# Designing an antibody Fv against a RelE/ParE family toxin

The target is a type II toxin-antitoxin system RelE/ParE family toxin from Bacteroidota.

Target sequence: MVEIRWLKEALDDMKDIHGYIARDSKSYARRQVVQLTDKVQILKTRILIGKIVEEVSREDIREIVHGHYRIIYRIVNDKRVDVLFVHHGARDIHRRLKDV

Starting heavy chain (HC) and light chain (LC), each numbered sequentially: VH: QVQLKESGPGLVAPSQSLSITCTVSGFSLTDYDDHWVRQPPGKGLEWLGVIDYEGDTAYNSALMSRLSINRDNSKSQVFLKLNSLQTDDTAIYYCARAAKELKYSLDYWGQGTLVTVSA VL: DIQMTQSPASLSASVGETVTITCRASENIGMPLAWYQHKQGKSPQLLVYNMMFLDEGVPSRFSGSGSGTQFSLKINSLQPEDFGSYYCQHSENGIFTFGGGTKLEIK

Predicted structure:
Amino acid sequence: MVEIRWLKEALDDMKDIHGYIARDSKSYARRQVVQLTDKVQILKTRILIGKIVEEVSREDIREIVHGHYRIIYRIVNDKRVDVLFVHHGARDIHRRLKDV
Amino acid sequence: QVQLKESGPGLVAPSQSLSITCTVSGFSLTDYDDHWVRQPPGKGLEWLGVIDYEGDTAYNSALMSRLSINRDNSKSQVFLKLNSLQTDDTAIYYCARAAKELKYSLDYWGQGTLVTVSA
Amino acid sequence: DIQMTQSPASLSASVGETVTITCRASENIGMPLAWYQHKQGKSPQLLVYNMMFLDEGVPSRFSGSGSGTQFSLKINSLQPEDFGSYYCQHSENGIFTFGGGTKLEIK
Repeated sequence: MVEIRWLKEALDDMKDIHGYIARDSKSYARRQVVQLTDKVQILKTRILIGKIVEEVSREDIREIVHGHYRIIYRIVNDKRVDVLFVHHGARDIHRRLKDV
Repeated sequence: QVQLKESGPGLVAPSQSLSITCTVSGFSLTDYDDHWVRQPPGKGLEWLGVIDYEGDTAYNSALMSRLSINRDNSKSQVFLKLNSLQTDDTAIYYCARAAKELKYSLDYWGQGTLVTVSA
Repeated sequence: DIQMTQSPASLSASVGETVTITCRASENIGMPLAWYQHKQGKSPQLLVYNMMFLDEGVPSRFSGSGSGTQFSLKINSLQPEDFGSYYCQHSENGIFTFGGGTKLEIK
């Protein structure tokens, strides 16, 4: 099975998503972060399921969409993916993609 | 309010079967997975199995030949059956739930019921 | 099957100390890791879900962290009510696996 590594920025994003939603509903915040986690777990068996991130146009930089969130990951090799960040689709992603 | 309560036989002889009922309230079994966990005296928690919100089951591989889980959604009850009891099946037995959308953890647990397997 | 190894198996500490309990998976498990507190005579209680998120009502002195195969539960400024046993738990394909537990005792 493929190793999934959550990079620090992606973990911070997940904390930020939870913290923002939890101001209004802790139950919904929990649901959202569990659902995002579940989407990423698909990569253990299907690393090509995400589509290429159009802004970068590299085969190794892909995304899975869940609700308003774009989960950006890098295919490091056939045994490892790195989750780079979890981005809210209404926000400008350009600056985050410069260093990938 | 969410509650789960286990009801079991207390004392059972070896080679017989154990039956425990988990009665739930405050939620529907069609929205949650129901898990079974036991703790033998002086030992840690041991997962036994699950009946998911769709009614499908999965079991601890070490126990699956002796274990079955069934439910009755109209009575809000889940049933654990463990056959061919041995003295090392003595434990506190718990039922616990996971939401279908929160499936990685057990947010509510019953009180547990002690079952002693002794001649 | 994935095995979860907790360390230490037991730990003595005083009120006000900070302790760390670790859980190691035999394979990479990603984020689906939970921590439970289990006090004698009571039911287990969820503390942390998905590695790092506190369940409702859990004091902020608890925190979870980890990466890949190595996970930690940290308890800052121990309180008398924190003594008891702690378990990590992984979930994969509907199958749950608990760690062996860590017993936290008053020094």

Every structure and binding outcome here comes from computation, with nothing measured.

## 1. HC 102 and LC 31

Suppose lysine stands in place of HC Leu102 and leucine in place of LC Met31: does the Fv bind more poorly? Yes, it is predicted to.

In CDR-H3, Leu102 packs on the target's Arg30 and Val34. Lysine loses Val34 and brings a positive charge close to Arg30, which probably repels it. In CDR-L1, leucine keeps the target's Trp6 and Thr37 but loses Met14. The starting design remains the current lead.

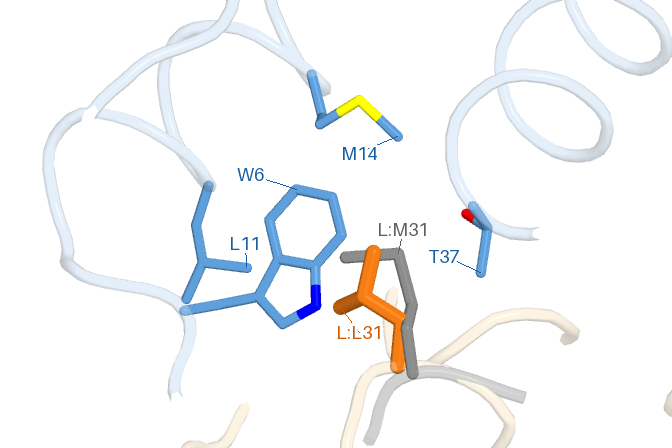
Leucine in place of LC Met31 near target Trp6, Leu11, Met14 and Thr37, with the old side chain gray, the new one orange and the target blue. Dashes in these pictures mark polar contacts in a single prediction; the text goes by what most predictions agree on, which may be fewer bonds.

## 2. HC 99

Does threonine in place of HC Ala99 favour or disfavour binding? It favours predicted binding, and this variant becomes the current lead.

Neither side chain makes steady contact with the target from this CDR-H3 position. Elsewhere, LC Asn28 moves its hydrogen bond from the target's Ile4 backbone to Glu3, and LC Met31 leaves target Thr37. These shifts do not explain the gain.

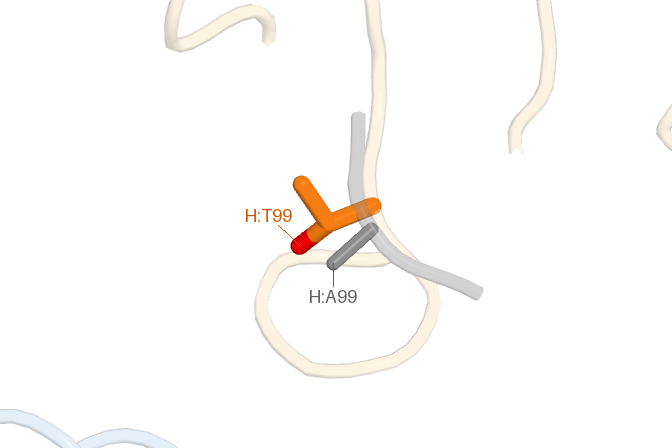
Threonine in place of HC Ala99, with no target residue near enough to draw.

## 3. LC 30, 53 and 56

Do leucine in place of LC Gly30, serine in place of LC Phe53 and tyrosine in place of LC Glu56 cost us any binding? Yes, predicted binding falls sharply, and the variant has no reliable placement on the target.

In the current lead, Gly30 and Glu56 only graze the target's Ile4 and Lys26. Phe53, in CDR-L2, lies against target Met14, His18 and Val33. Small, polar serine seems ill suited to that patch, though either bulkier newcomer could also contribute.

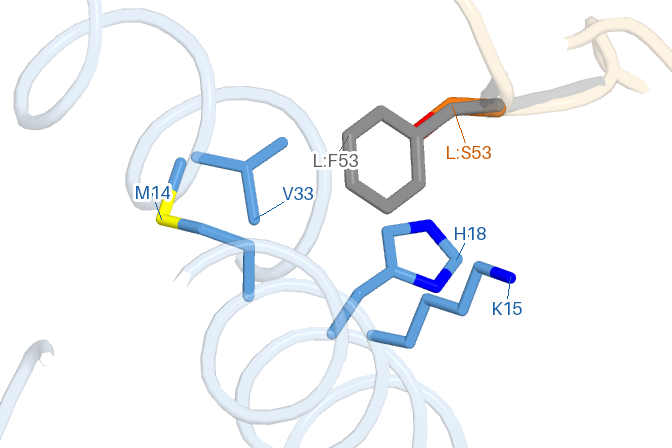
Serine in place of LC Phe53, laid onto the earlier design's pose beside target Met14, Lys15, His18 and Val33.

## 4. HC 101 and LC 32

With asparagine in place of HC Glu101 and leucine in place of LC Pro32, is this a poorer binder? No, it is modelled as about as good as before, and the current lead stays.

Asparagine still packs on the target's Arg31 but, being neutral, gives up the salt bridge. Leucine keeps target Gln41 and loses Thr37, while LC Met31 gains target Leu11. The lost contacts may be minor, or the changes may offset each other.

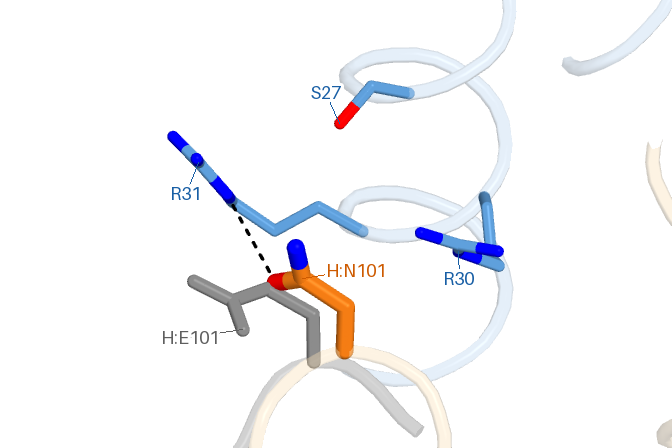
Asparagine in place of HC Glu101 near target Ser27, Arg30 and Arg31.

## 5. LC 49, 52 and 53

Do glutamine in place of LC Tyr49, isoleucine in place of LC Met52 and tryptophan in place of LC Phe53 help or hinder binding? They strongly hinder predicted binding, leaving no dependable pose.

Framework residue Tyr49 hydrogen-bonds to the target's His18 and packs on Arg30 and Val34, while Met52 covers target Leu11 and Lys15. Removing one ring, adding a branched side chain and enlarging the ring at 53 may spoil the fit, but their effects cannot be separated.

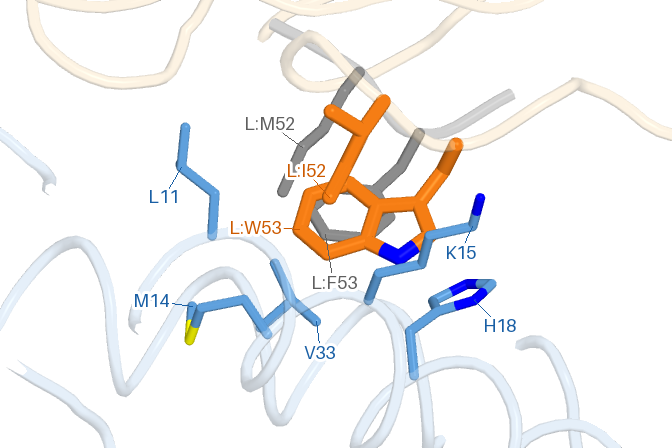
Tryptophan in place of LC Phe53 and isoleucine in place of LC Met52 near target Leu11, Met14, Lys15, His18 and Val33.

## 6. LC 49

Is there a cost to phenylalanine in place of LC Tyr49? No, predicted binding holds about level, and the current lead keeps its tyrosine.

Without the hydroxyl, the hydrogen bond to target His18 disappears, but the ring still packs on Arg30 and Val34. LC Met31 and Met52 also pick up target Thr37 and Met14, respectively. The hydroxyl appears dispensable.

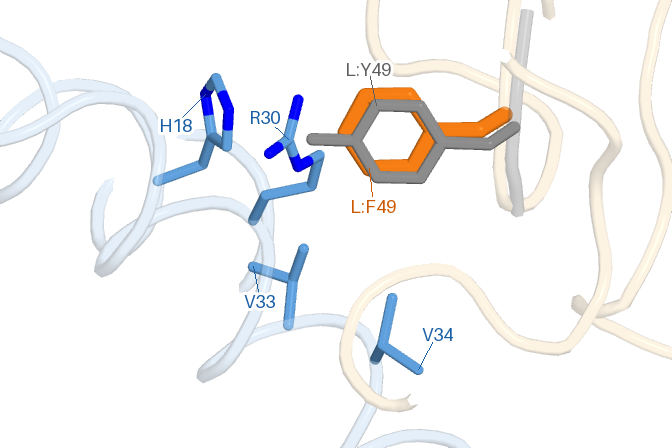
Phenylalanine in place of LC Tyr49 near target His18, Arg30, Val33 and Val34.

## 7. HC 104 and LC 49

Suppose we have asparagine in place of HC Tyr104 and threonine in place of LC Tyr49: is the binder poorer? Yes, far poorer in the prediction, with no trustworthy pose.

Both tyrosines pack on the target's Val34, and Tyr104, in CDR-H3, also packs on and hydrogen-bonds to target Asp38. Two short polar side chains probably cannot cover the same surface.

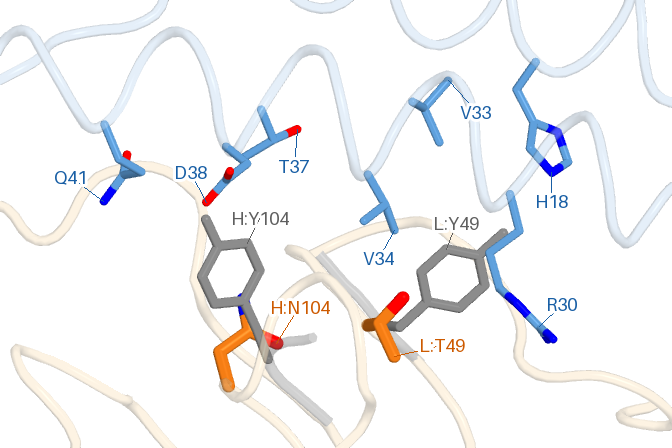
Threonine in place of LC Tyr49 and asparagine in place of HC Tyr104 near target His18, Arg30, Val34 and Asp38.

## 8. HC 102 and LC 32

Do aspartate in place of HC Leu102 and isoleucine in place of LC Pro32 favour or disfavour binding? They favour computed binding, and both enter the current lead.

Leucine was contacting only the target's Arg30. Aspartate forms a salt bridge there and also packs on Val34, while isoleucine retains proline's contacts with target Thr37 and Gln41. LC Phe53 gains target Lys15 and LC Met31 gains Leu11, though HC Lys103 loses its salt bridge to target Asp38. The new charge pair is a plausible cause, but neither change is tested alone.

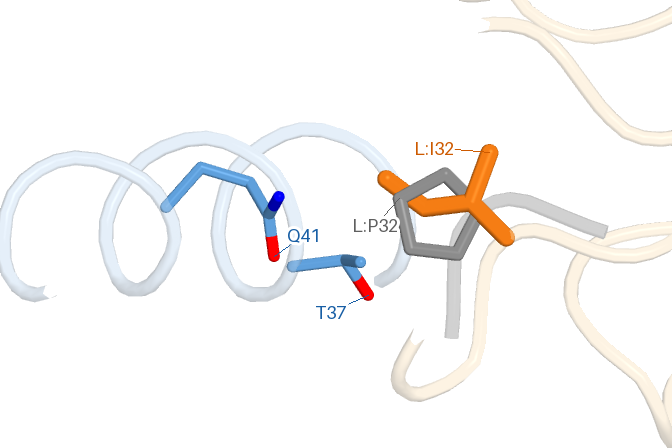
Isoleucine in place of LC Pro32 near target Thr37 and Gln41.

## 9. LC 53

Does leucine in place of LC Phe53 cost us anything? Yes, a great deal of predicted binding is lost.

Phenylalanine spans the target's Met14, Lys15, His18 and Val33, whereas leucine reaches only the last two. LC Met31 loses target Met14 as well. Hydrophobicity alone seems insufficient here, and the broad, flat ring probably matters.

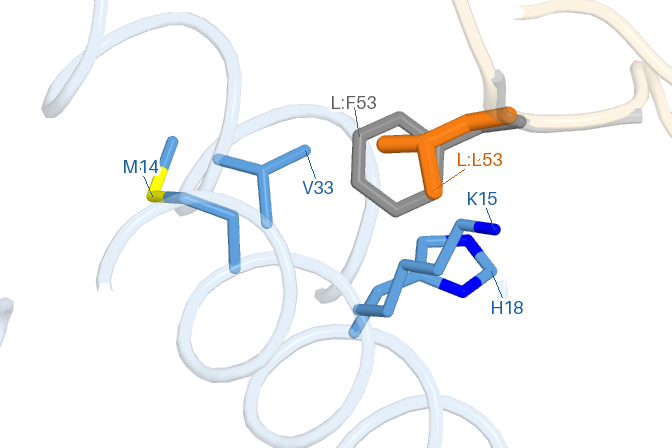
Leucine in place of LC Phe53 near target Met14, Lys15, His18 and Val33.

## 10. LC 31

Would leucine in place of LC Met31, on its own, make a poorer binder? No, predicted binding is much the same, so the current lead is unchanged.

Leucine keeps the target's Trp6 and Leu11 and trades Met14 for Thr37, although LC Met51 and Met52 both slip off target Leu11. Either hydrophobic side chain seems to serve, which points to lysine as the likelier problem in the first variant.

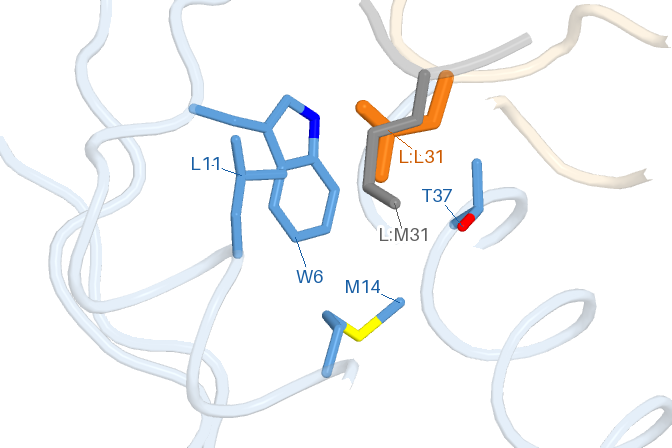
Leucine in place of LC Met31 near target Trp6, Leu11, Met14 and Thr37.

## 11. HC 102

Does glutamate in place of HC Asp102 work for or against binding? It works heavily against modelled binding.

The salt bridge to target Arg30 survives, but contact with Val34 goes, and neighbouring HC Glu101 no longer packs on target Arg31. With charge unchanged, the extra methylene may fit poorly and unsettle the loop.

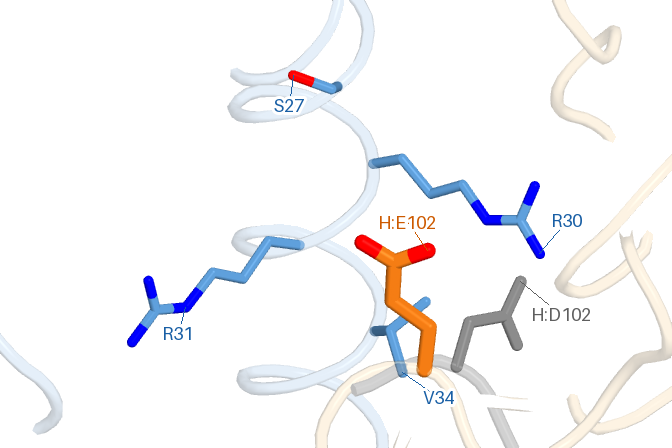
Glutamate in place of HC Asp102 near target Ser27, Arg30, Arg31 and Val34.

## 12. HC 104, LC 31 and LC 92

Do we lose anything with methionine in place of HC Tyr104, leucine in place of LC Met31 and aspartate in place of LC Glu92? Yes, the predicted loss is large.

Methionine touches the target's Asp38 but loses the hydrogen bond and the packing on Val34. In CDR-L3, the shorter aspartate loses glutamate's salt bridge to target Lys44. Leucine repeats the contacts it made when tolerated alone, so the other two changes are the likelier causes.

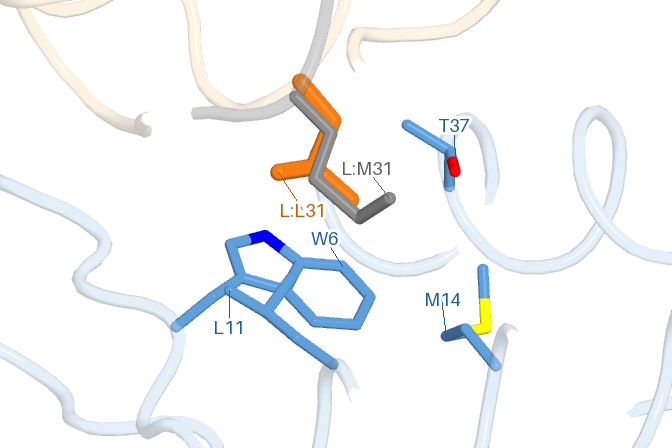
Leucine in place of LC Met31 near target Trp6, Leu11, Met14 and Thr37.

## 13. HC 102, HC 107 and LC 53

Suppose alanine stands in place of HC Asp102, threonine in place of HC Asp107 and asparagine in place of LC Phe53: is binding poorer? Yes, it is predicted to be much poorer.

Alanine gives up the salt bridge to target Arg30 and the contact with Val34, and asparagine retains only target His18. Threonine gains a hydrogen bond to target Arg30, which Asp107 merely brushed, and HC Lys103 pairs with target Asp38 again. These gains apparently cannot offset the losses.

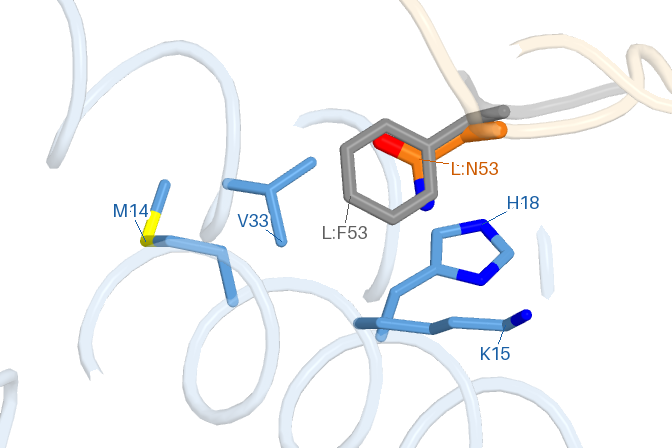
Asparagine in place of LC Phe53 near target Met14, Lys15, His18 and Val33.

## 14. HC 102, HC 104 and LC 50

Do asparagine in place of HC Asp102, tryptophan in place of HC Tyr104 and proline in place of LC Asn50 favour or disfavour binding? They strongly disfavour predicted binding.

Asparagine loses the salt bridge to target Arg30. Tryptophan packs on the target's Asp38 and Gln41, giving up Val34 and the Asp38 hydrogen bond. Proline, in CDR-L2, packs on target Val34 and Thr37 but cannot replace Asn50's hydrogen bond to Thr37. Any of these losses could contribute.

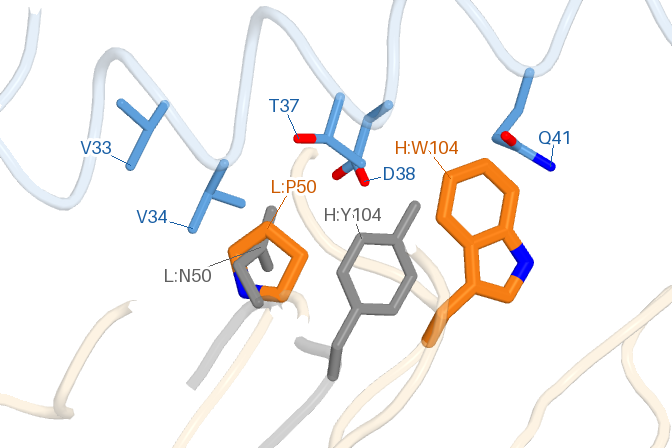
Tryptophan in place of HC Tyr104 and proline in place of LC Asn50 near target Val34, Thr37, Asp38 and Gln41.

## 15. HC 98, HC 101 and LC 31

Do proline in place of HC Ala98, aspartate in place of HC Glu101 and leucine in place of LC Met31 cost any binding? No, predicted binding improves, and all three join the current lead.

Glutamate only packed on the target's Arg31. Aspartate forms a salt bridge with it, hydrogen-bonds to target Ser27 and packs on Arg30, which also gains a salt bridge from HC Asp107. Proline makes no steady target contact but may stiffen CDR-H3. Leucine keeps target Trp6 and Leu11 and loses Met14. The HC changes probably drive the gain, though neither is isolated.

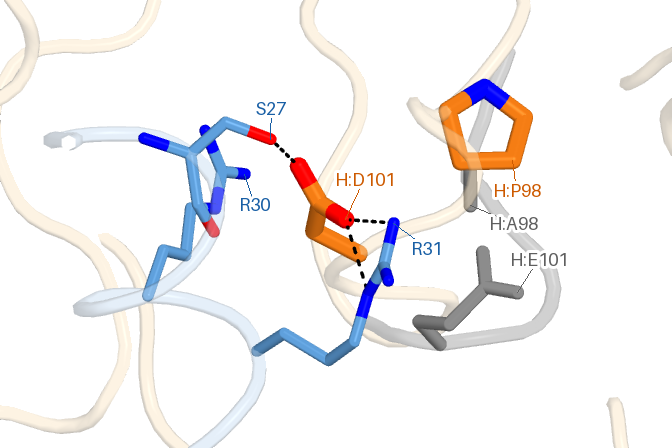
Aspartate in place of HC Glu101 and proline in place of HC Ala98 near target Ser27, Arg30 and Arg31.

## What this target wants

This last variant is the best overall, with a confidently modelled interface and far better predicted binding than the start. It carries HC Pro98, Thr99, Asp101 and Asp102, and LC Leu31 and Ile32.

Final sequences: VH: QVQLKESGPGLVAPSQSLSITCTVSGFSLTDYDDHWVRQPPGKGLEWLGVIDYEGDTAYNSALMSRLSINRDNSKSQVFLKLNSLQTDDTAIYYCARPTKDDKYSLDYWGQGTLVTVSA VL: DIQMTQSPASLSASVGETVTITCRASENIGLILAWYQHKQGKSPQLLVYNMMFLDEGVPSRFSGSGSGTQFSLKINSLQPEDFGSYYCQHSENGIFTFGGGTKLEIK

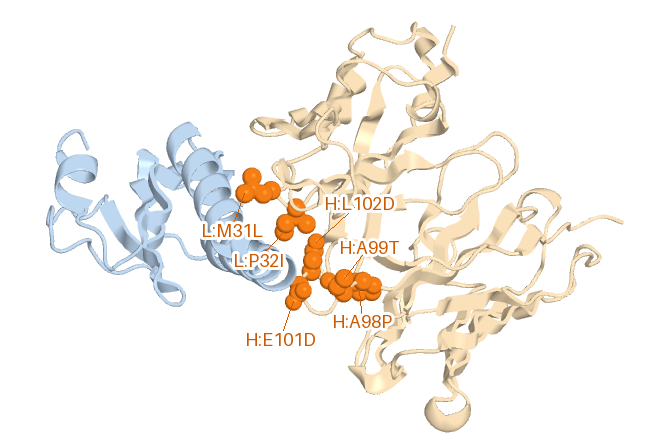
The whole final complex, with the target pale blue, the binder pale orange and side chains that differ from the start as orange spheres.

The predictions favour short acidic side chains facing the target's Arg30 and Arg31, supplied by HC Asp101, Asp102 and Asp107 and LC Asp55. At HC 102 they argue against positive charge and against the longer glutamate.

They also favour LC Phe53 across target Met14, Lys15, His18 and Val33. Every variant replacing it fares far worse, even with leucine alone. LC 49 accepts tyrosine or phenylalanine, and LC 31 takes methionine or leucine against target Trp6 and Leu11.

Keeping HC Tyr104 on target Val34 and Asp38, LC Asn50 on target Thr37 and LC Glu92 on target Lys44 looks prudent, although these are only replaced alongside other changes. Above all, the predictions warn against swapping the interface's aromatic rings for smaller side chains.